# Sequence changes in an antibody Fv against a ubiquinol-cytochrome C chaperone

The binder covers a largely helical surface of the target, reached through both antibody chains. The short N-terminal stretch M1–R8 presents greasy side chains, chiefly F3, F5 and F6. Beside it, one helical face offers F56, F74 and F78 among the polar residues R67, D68 and Q71, and another runs from K96 through Y107 and D111 to D118. The target is the ubiquinol-cytochrome C chaperone from Hyphomicrobiales. All structures and binding effects described here were computed by a structure prediction model; none was measured at the bench.

Target sequence: MIFNFFRRGRNDPAVTAVYVAIVAQARQPHFYARLGVPDTLEGRFDMMVLHAVLLFHRFSGEGAAARDFGQKVFDTFFLDMDRSLRELGASDEGMKKKITRMAEVFYGCADAYASALDAGDDAALALALDRNVFMNAPDGAQTESRSLADYTRAASGALAAQDPAAIVAGTLTWIDPAPFGPRSGGTTGANASPERVE

Starting Fv, heavy then light chain: VH: EVQLVESGGGLVQPGGSLRLSCAASGFNIRFRPMTWVRQAPGKGLEWVSYIYMLSDSTYYADSVKGRFTISRDNSKNTLYLQMNSLRAEDTAVYYCARMFFPLDHSYMDVWGQGTLVTVSS VL: DIQMTQSPSSLSASVGDRVTITCQASQDISDYLNWYQQKPGKAPKLLIYDATSLQTGVPSRFSGSGSGTDFTFTISSLQPEDIATYYCQQSYKYPSTFGQGTKVEIK

Co-folded model of the target and the binder:
């Protein structure tokens, strides 16, 4: 193994800029406040995984330079998660179990999201998001897996339109999640709006 | 069901070439680092080659460098090992394996059943 | 390259016995040592990763310990199905290397 090779990529300013853009987008309040993503360590991790997978999927058909850049972003993401867990004071044995679990979550999400996007299967994408993002939502929470799926497909399309050379130089643009849901606005929700009751 | 199935082994003369295939099912190969490990008859395990998950970065044992090429076709979910200029010491069962950890310090969490390559005149 | 030396090269023990295998690295590898089981005619199977962590589905009678250069693999109560060759593997530094193997047999 040449593990130390990938640690060298962590100091690339362009890689850092793209990683920061992933983190910033994954923290958009709309996902939590409006779409019902649990605002927990796990829910925030799930949203970072979603956006990382979108980038990696974008680079799947590109040349070696773009794929190598994607690998460096992935390495940065995973190392940052490892560091964060260590800062929470996990024991060495507990730490290894958490890293294993984190990798399993990433692989399951990557497989499910990329396969659904490749197939153009919006229902499969919504089911994958429901299972991976909303499984631990509180009872009675209003969760918007279809709205998140609509966002995800649109974000994938917007990434496809971006110049891979610009992304490799550190410029990544995300779409605004605000237009995507919530779809739940039934009679109770709509009638409860303070703005309509004047 | 995660599975790796190797094929393409056989008898070949010294100096010949052979291409091994490893068909993956139950996971997407493009999100996993992959490796080849070989075992000569009656001998231990020897790492042969490694390919990273998202990039074309590849690595080789010194004993095969310049003669072997690891590659993958993500659309077919298949890993390959092109073996050129084969020598008698390349005679072994060749295993493909999936690496678990996506970063440094990884281990082989899934193995195929292997395919025998015999290099003999 | 990091050389991995296993001891013993082979052993025989009775069902129920505690079995211990050692693995020594030629340099400090922290805890980046893995243990594999290979039953006759079969592919290797991961048992323990990162010196001490038990892979999912592996029986609790298997365990590992150590760090740095000296590592130990233990079967707390040998079972007939544990007849195999066991390999350590360092994953610390390229190229990844395996120990020579330890063949475990039942008396």
């Amino acid at each position: 193994m040449i593990f130390n090779f990938f640690r060298r990529g962590r100091n690339d300013p362009a890689v850092t800029a793209v990683y920061v853009a992933i983190v910033a987008q994954a923290r958009q309040p709309h996902f939590y406040a409006r779409l019902g993503v649990p605002d927990t360590l796990e829910g925030r991790f799930d949203m970072m995984v979603l956006h990382a997978v979108l980038l990696f999927h974008r680079f799947s058909g590109e040349g070696a330079a773009a794929r190598d850049f994607g690998q460096k972003v992935f390495d940065t993401f995973f190392l940052d998660m490892d560091r964060s867990l260590r800062e929470l004071g996990a024991s060495d044995e507990g730490m290894k179990k958490k890293i294993t679990r984190m990798a399993e979550v990433f692989y399951g999400c990557a497989d499910a999201y990329a396969s659904a996007l490749d197939a153009g299967d919006d229902a499969a994408l919504a089911l994958a998001l429901d299972r991976n993002v909303f499984m631990n939502a509180p009872d009675g929470a209003q969760t918007e897996s279809r709205s998140l799926a609509d966002y995800t497909r649109a974000a994938s399309g917007a990434l496809a339109a971006q110049d891979p050379a610009a992304i490799v130089a550190g410029t990544l643009t995300w779409i605004d999640p605000a237009p995507f849901g919530p779809r739940s606005g039934g009679t109770t929700g709509a009638n409860a709006s303070p703005e309509r009751v004047e | 069901e995660v599975q790796l199935v190797e094929s393409g082994g056989g008898l070949v003369q010294p100096g010949g070439s052979l291409r091994l295939s490893c068909a993956a099912s139950g996971f997407n190969i493009r999100f996993r680092p992959m490796t080849w490990v070989r075992q000569a008859p009656g001998k231990g395990l020897e790492w042969v080659s490694y390919i990273y998950m998202l990039s074309d970065s590849t690595y080789y044992a010194d004993s095969v460098k310049g003669r072997f090429t690891i590659s993958r076709d993500n659309s077919k979910n298949t890993l390959y090992l092109q073996m050129n200029s084969l020598r008698a010491e390349d005679t072994a069962v060749y295993y493909c394996a999936r690496m678990f950890f996506p970063l440094d310090h990884s281990y082989m969490d899934v193995w195929g059943q292997g395919t025998l390559v015999t290099v003999s005149s | 390259d990091i050389q991995m030396t296993q001891s013993p090269s082979s052993l025989s023990a009775s069902v129920g016995d505690r079995v211990t295998i050692t693995c020594q690295a030629s340099q400090d590898i922290s805890d980046y040592l893995n243990w594999y089981q290979q039953k006759p005619g079969k592919a290797p199977k991961l048992l323990i990763y990162d010196a001490t962590s038990l892979q999912t589905g592996v029986p609790s009678r298997f365990s590992g310990s150590g760090s740095g250069t000296d590592f130990t693999f233990t079967i707390s109560s040998l079972q007939p199905e544990d007849i195999a060759t066991y390999y350590c593997q360092q994953s610390y530094k390229y190229p990844s290397t395996f120990g020579q193997g330890t063949k475990v047999e039942i008396k």

Residues are numbered sequentially along each chain. In the starting model, the heavy chain supplied most contacts: L54 in CDR-H2 lay against F56, Q71 and F74, CDR-H3 reached the helices around F78 and I99, and R30 in CDR-H1 paired with D118. Light D31 formed a salt bridge with K96. This design was the first reference.

## 1. Heavy S55L with light S53V

Trial 1 changed heavy S55L in CDR-H2 and light S53V in CDR-L2. The pair was predicted to bind far worse, so the reference stayed. Heavy S55 had rested on target D68 and Q71; L55 instead touched F56, S60, R67, G70 and Q71, in a different pose. Light V53 made only slight contact with D92, where S53 had grazed K96. The bulkier leucine may have been hard to seat without moving the binder.

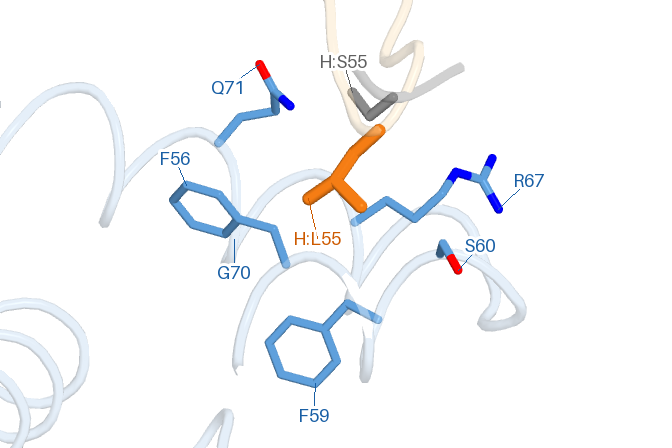
Close-up of heavy S55L, with the old side chain in gray, the new one in orange and target residues F56, F59, S60, R67, G70 and Q71 in blue; the old binder is laid onto the new pose. Each close-up shows one of several predicted models, with close polar atoms joined by dashes; a bond that most other predictions lack is treated as absent in the text.

## 2. Heavy L54I with heavy D104L

Trial 2 combined heavy L54I in CDR-H2 with heavy D104L in CDR-H3. It was predicted to weaken binding greatly and was not carried forward. I54 still lay on F56, Q71 and F74 and added R67 and G70, but the backbone H-bond from position 54 to Q71 was lost. L104 gave up the slight contacts D104 had made with I2, N4 and F6. Isoleucine is as greasy as leucine, so loss of hydrophobic character at position 54 is an unlikely cause; the two changes were not separated.

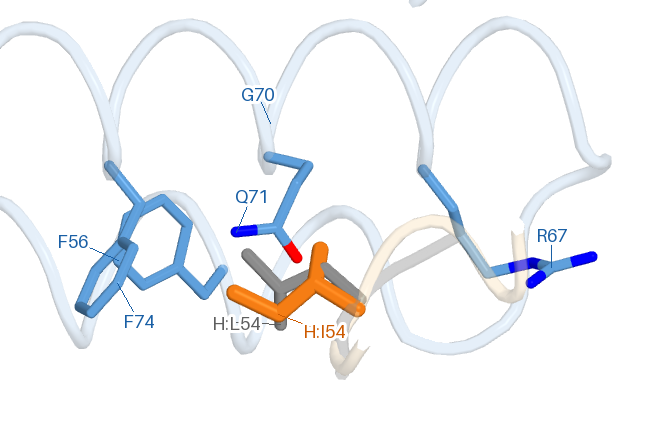
Close-up of heavy L54I with target residues F56, R67, G70, Q71 and F74.

## 3. Heavy L54E with heavy P102A

Trial 3 placed glutamate at heavy 54 in CDR-H2 and alanine at heavy 102 in CDR-H3. The result was predicted to be severely harmful, and the reference was kept. E54 retained F56 but lost its packing on Q71 and F74, while its backbone H-bond moved from Q71 to R67. A102 no longer packed on F74, as P102 had, and only grazed I99 and A103. A charged side chain probably suited the phenylalanines less well than leucine, though the smaller A102 may also have contributed.

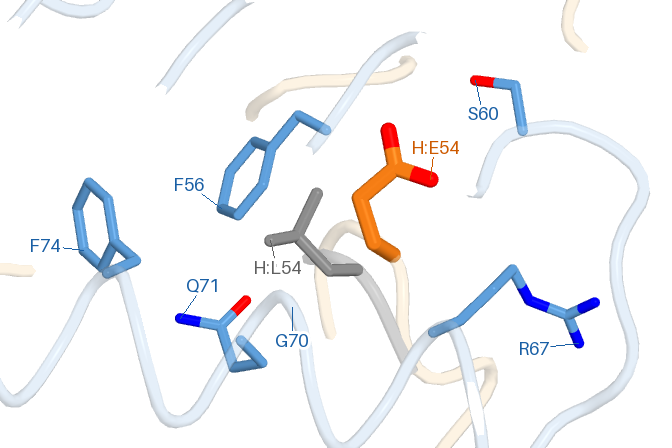
Close-up of heavy L54E with target residues F56, S60, R67, G70, Q71 and F74.

## 4. Heavy S55Q with light Y94V

Trial 4 changed heavy S55Q in CDR-H2 and light Y94V in CDR-L3. Much weaker binding was predicted, and the reference again stood. Q55 kept Q71 but lost D68, and V94 lost the faint contacts of Y94 with M1 and I2. The pose shifted, and the side chain of heavy H105 gained an H-bond to the backbone of M1. Glutamine is polar, like serine, so its greater size is a likelier problem than its polarity.

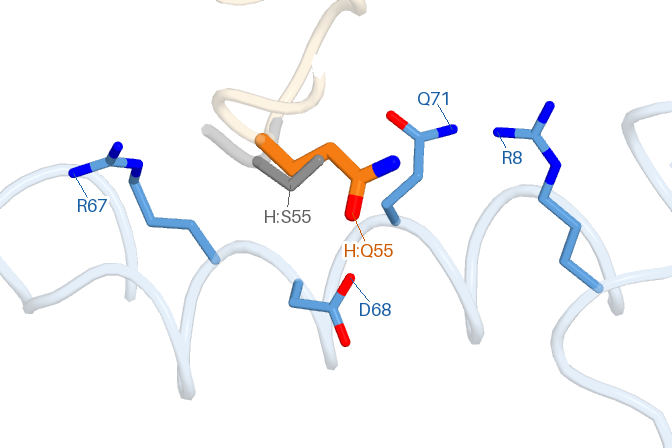
Close-up of heavy S55Q with target residues R8, R67, D68 and Q71.

## 5. Heavy P102V with heavy Y107R

Trial 5 made two changes in CDR-H3, heavy P102V and heavy Y107R. Together they were predicted to strengthen binding, and the design became the new reference. P102 had packed on F74; V102 packed on F78, I99 and A103 instead, while heavy F101 took up contact with F74. Position 107 only grazed T100 before and after. Valine's greasy side chain plausibly suited this apolar patch, but the trial did not isolate it from Y107R.

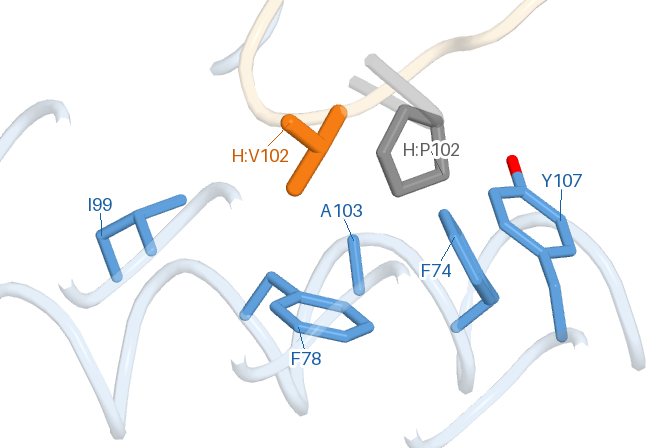
Close-up of heavy P102V with target residues F74, F78, I99, A103 and Y107.

## 6. Light T52D with light S96T

Trial 6 changed light T52D in CDR-L2 and light S96T in CDR-L3. The pair was predicted to be harmless but no gain, so the reference did not change. D52 formed a salt bridge with K96, which T52 had only grazed, and T96 packed on I2, where S96 had touched nothing. Light D31 already paired with K96 in the reference, which may be why a second acid added little.

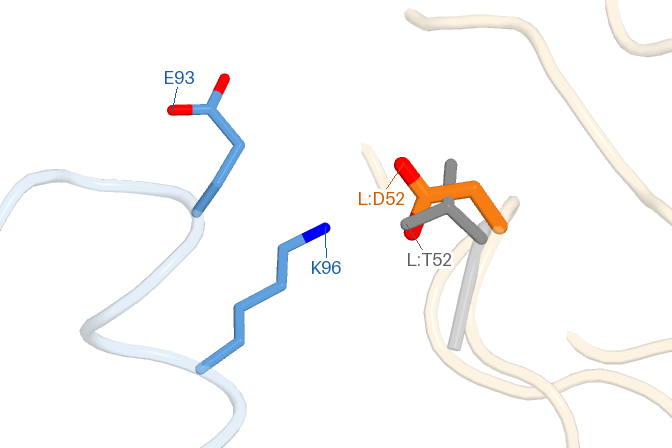
Close-up of light T52D with target residues E93 and K96.

## 7. Heavy Y59V with heavy F101L

Trial 7 replaced two heavy-chain aromatics, with Y59V in CDR-H2 and F101L in CDR-H3. Binding was predicted to be about the same, and the reference was retained. V59 lost the packing of Y59 on F3. L101 left F74 and packed on F3 instead, keeping its backbone H-bond to Y107. That new contact may have offset the one lost at position 59.

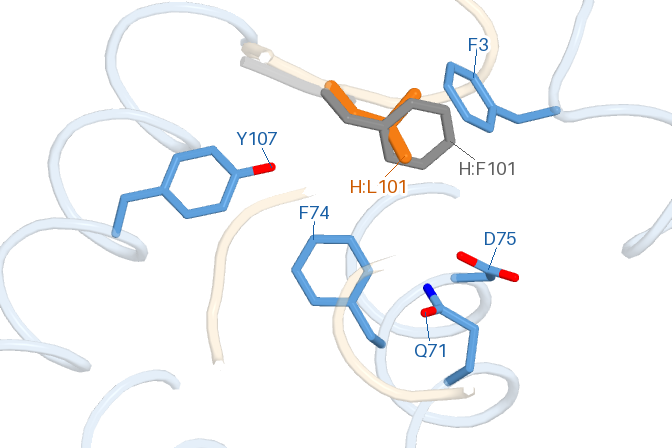
Close-up of heavy F101L with target residues F3, Q71, F74, D75 and Y107.

## 8. Heavy L54K with light D31E

Trial 8 introduced heavy L54K in CDR-H2 and light D31E in CDR-L1. The combination was predicted to bind worse and was set aside. K54 gained a salt bridge with D68 and contacts with A64 and R67, but gave up F56, Q71 and F74. Heavy M53 also lost F74 and Y107. Light E31 preserved the salt bridge with K96. The new charge pair apparently did not repay the lost greasy contacts.

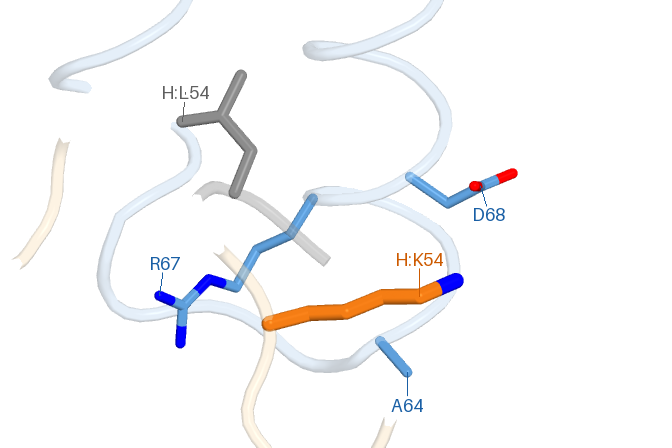
Close-up of heavy L54K with target residues A64, R67 and D68, the old binder laid onto the new pose.

## 9. Light Y49F with light Y92R

Trial 9 changed light Y49F in the framework and light Y92R in CDR-L3. No real difference in binding was predicted, so the reference remained. F49 grazed T100 just as Y49 had. R92 lost both the packing on M1 and the backbone H-bond with it, keeping only slight contact. The M1 contact at this position therefore seemed dispensable.

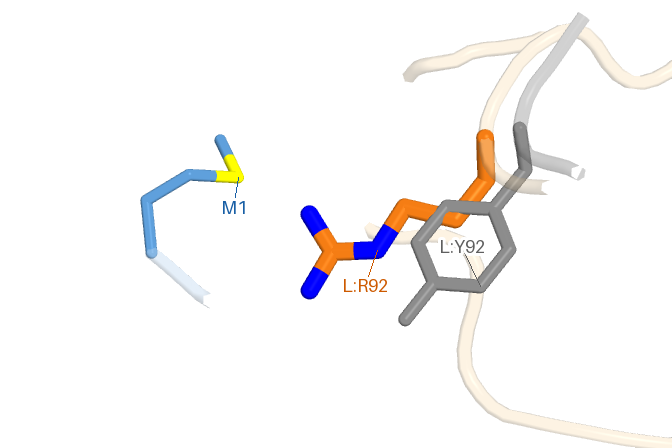
Close-up of light Y92R with target residue M1.

## 10. Heavy F101V with heavy H105R

Trial 10 made heavy F101V and heavy H105R, both in CDR-H3. The pair was predicted to be helpful and became the new reference. V101 lost the packing of F101 on F74 but kept the backbone H-bond to Y107. R105 packed on K96, where H105 had made no steady contact, although the two positive charges lay close together. Several light-chain contacts with M1 and K96 also disappeared. The contacts do not explain the gain, nor show which change produced it.

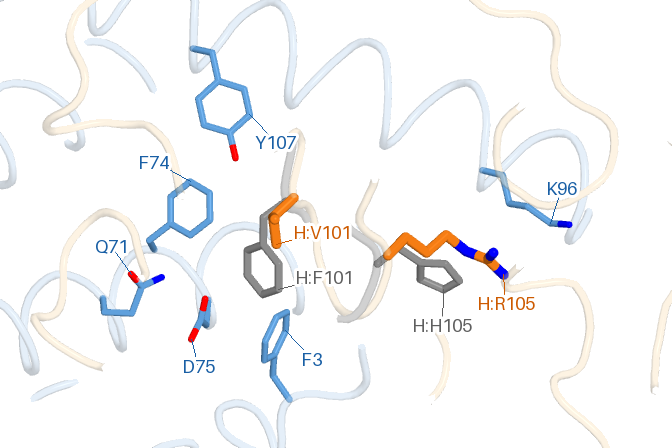
Close-up of heavy F101V and H105R with target residues F3, Q71, F74, D75, K96 and Y107.

## 11. Heavy R30L, S55Y and S57E

Trial 11 changed heavy R30L in CDR-H1 together with heavy S55Y and S57E in CDR-H2. The trio was predicted to be strongly harmful, leaving the reference in place. R30 had held a salt bridge with D118 and an H-bond to S60; L30 merely packed on S60. Y55 kept D68 and Q71 and added R67, while E57 gained a salt bridge with R7 and an H-bond to N4. Losing the charge partner of D118 may have contributed, but the three changes were not separated.

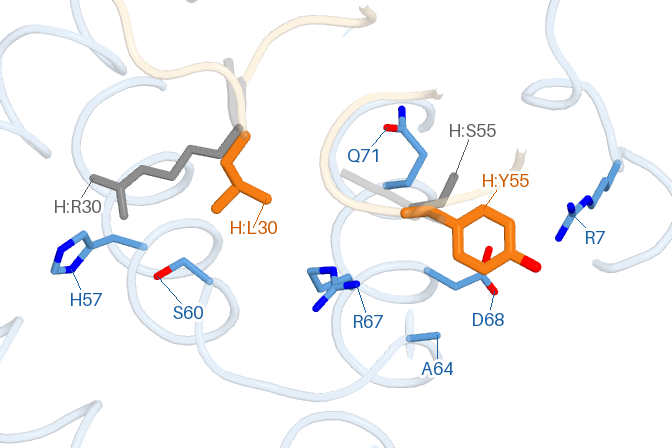
Close-up of heavy S55Y and R30L with target residues R7, H57, S60, A64, R67, D68 and Q71.

## 12. Heavy L54A with light S91R

Trial 12 shortened heavy L54 to alanine in CDR-H2 and changed light S91R in CDR-L3. It was predicted to weaken binding, and the reference was kept. A54 lost F56, Q71 and F74, along with the backbone H-bonds to R67 and Q71, and packed only on D68. R91 lost the backbone H-bond that S91 had made with M1. Alanine is probably too small to fill leucine's place, though S91R could also have done harm.

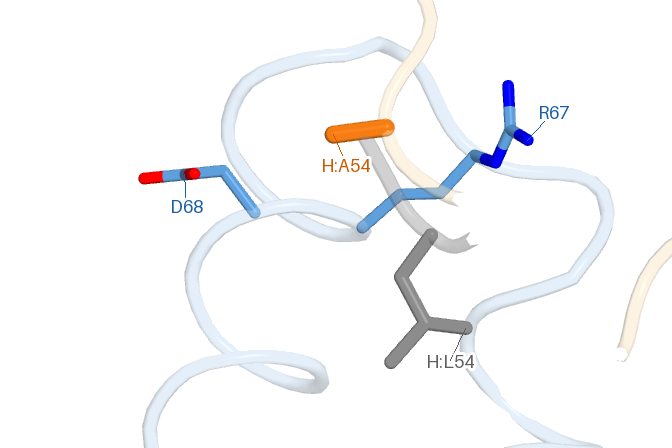
Close-up of heavy L54A with target residues R67 and D68, the old binder laid onto the new pose.

## 13. Heavy N28L, S57E and M99I

Trial 13 combined heavy N28L in CDR-H1, S57E in CDR-H2 and M99I in CDR-H3. This set was predicted to bind better and became the new reference. L28 kept the backbone H-bond to D111 and added packing on D111 and A114. E57 formed a salt bridge with R8, despite lying near the like-charged D68, and I99 barely met F3. Heavy R32 also gained a salt bridge with D111. The added greasy and charge-paired contacts fit the gain, but no single change can claim it.

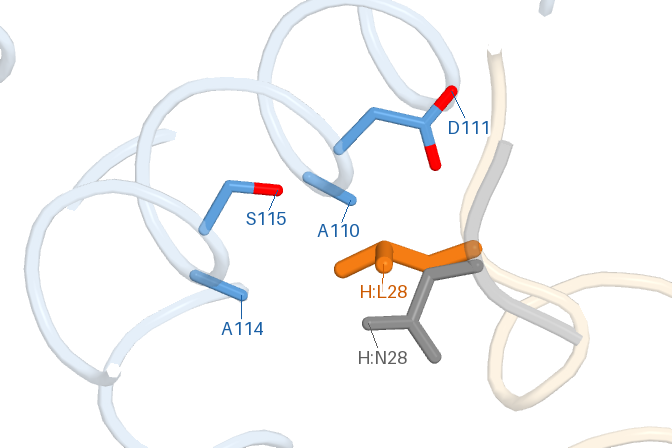
Close-up of heavy N28L with target residues A110, D111, A114 and S115.

## 14. Heavy Y52H with light T52F

Trial 14 changed heavy Y52H in CDR-H2 and light T52F in CDR-L2. The two were predicted to be harmless without improving binding, so the reference stood. H52 kept Q71 and exchanged F3 for F5, while light F52 only grazed K96. Histidine's aromatic ring may have been enough to stand in for tyrosine here.

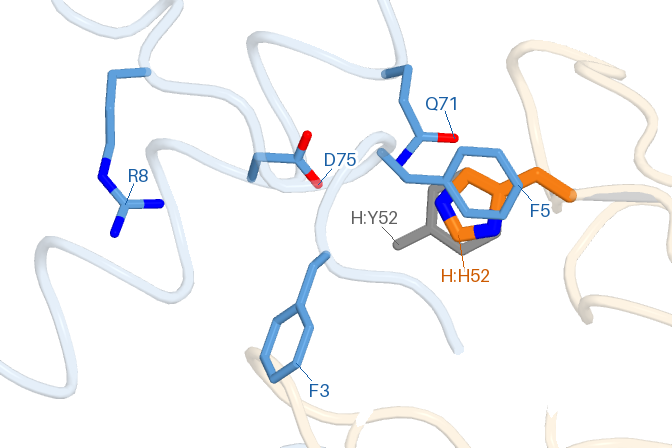
Close-up of heavy Y52H with target residues F3, F5, R8, Q71 and D75.

## 15. Heavy R32V with light Y49L

Trial 15 changed heavy R32V in CDR-H1 and light Y49L in the framework. Far weaker binding was predicted, and the reference was not replaced. V32 still packed on Y107 but could not keep the salt bridge of R32 with D111. L49 lost the slight contact of Y49 with T100. The missing positive charge is a plausible cause, although Y49L was not tested apart from it.

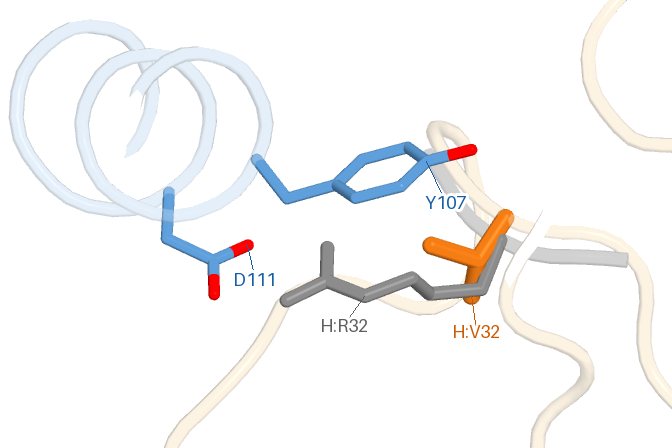
Close-up of heavy R32V with target residues Y107 and D111.

## The best design

The reference from trial 13 was the overall best, and was predicted to bind far better than the starting Fv. It carries heavy N28L, S57E, M99I, F101V, P102V, H105R and Y107R; its light chain is unchanged.

Final Fv, heavy then light chain: VH: EVQLVESGGGLVQPGGSLRLSCAASGFLIRFRPMTWVRQAPGKGLEWVSYIYMLSDETYYADSVKGRFTISRDNSKNTLYLQMNSLRAEDTAVYYCARIFVVLDRSRMDVWGQGTLVTVSS VL: DIQMTQSPSSLSASVGDRVTITCQASQDISDYLNWYQQKPGKAPKLLIYDATSLQTGVPSRFSGSGSGTDFTFTISSLQPEDIATYYCQQSYKYPSTFGQGTKVEIK

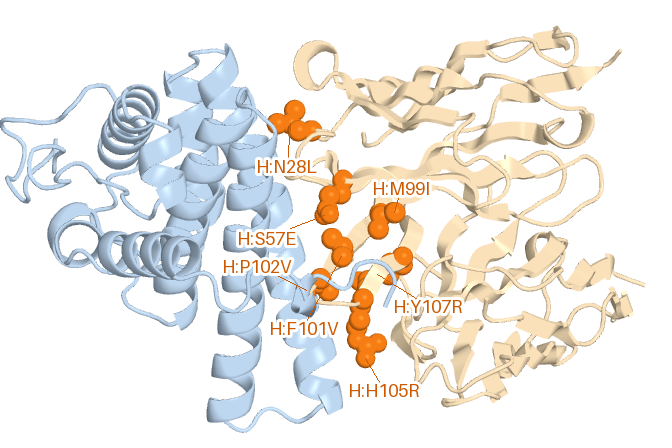
The whole final complex, with the target in pale blue, the binder in pale orange and the side chains that differ from the start as orange spheres.

## What this target wants from a binder

The predictions favor a heavy-chain-led interface with a greasy center and charged edges. At heavy 54, leucine belongs against F56, Q71 and F74: isoleucine, glutamate, lysine and alanine all accompanied predicted losses, though always beside another change. Heavy 55 is best left as the small serine near Q71, since leucine, glutamine and tyrosine all came with large losses, again never alone.

In CDR-H3, valine at 102 suits the patch of F78, I99 and A103, while position 101 tolerates leucine and accepts valine. At the edges, the predictions favor arginine at heavy 30 and 32, facing D118 and D111, and support glutamate at heavy 57 near R8. Leucine at heavy 28 fits beside A114. Light D31 pairs with K96, and a second acid at light 52 brought no predicted gain.

What to avoid is charge or lost bulk at heavy 54, larger side chains at heavy 55, and removal of the CDR-H1 arginines. Because changes were made in groups, these remain preferences, not isolated effects.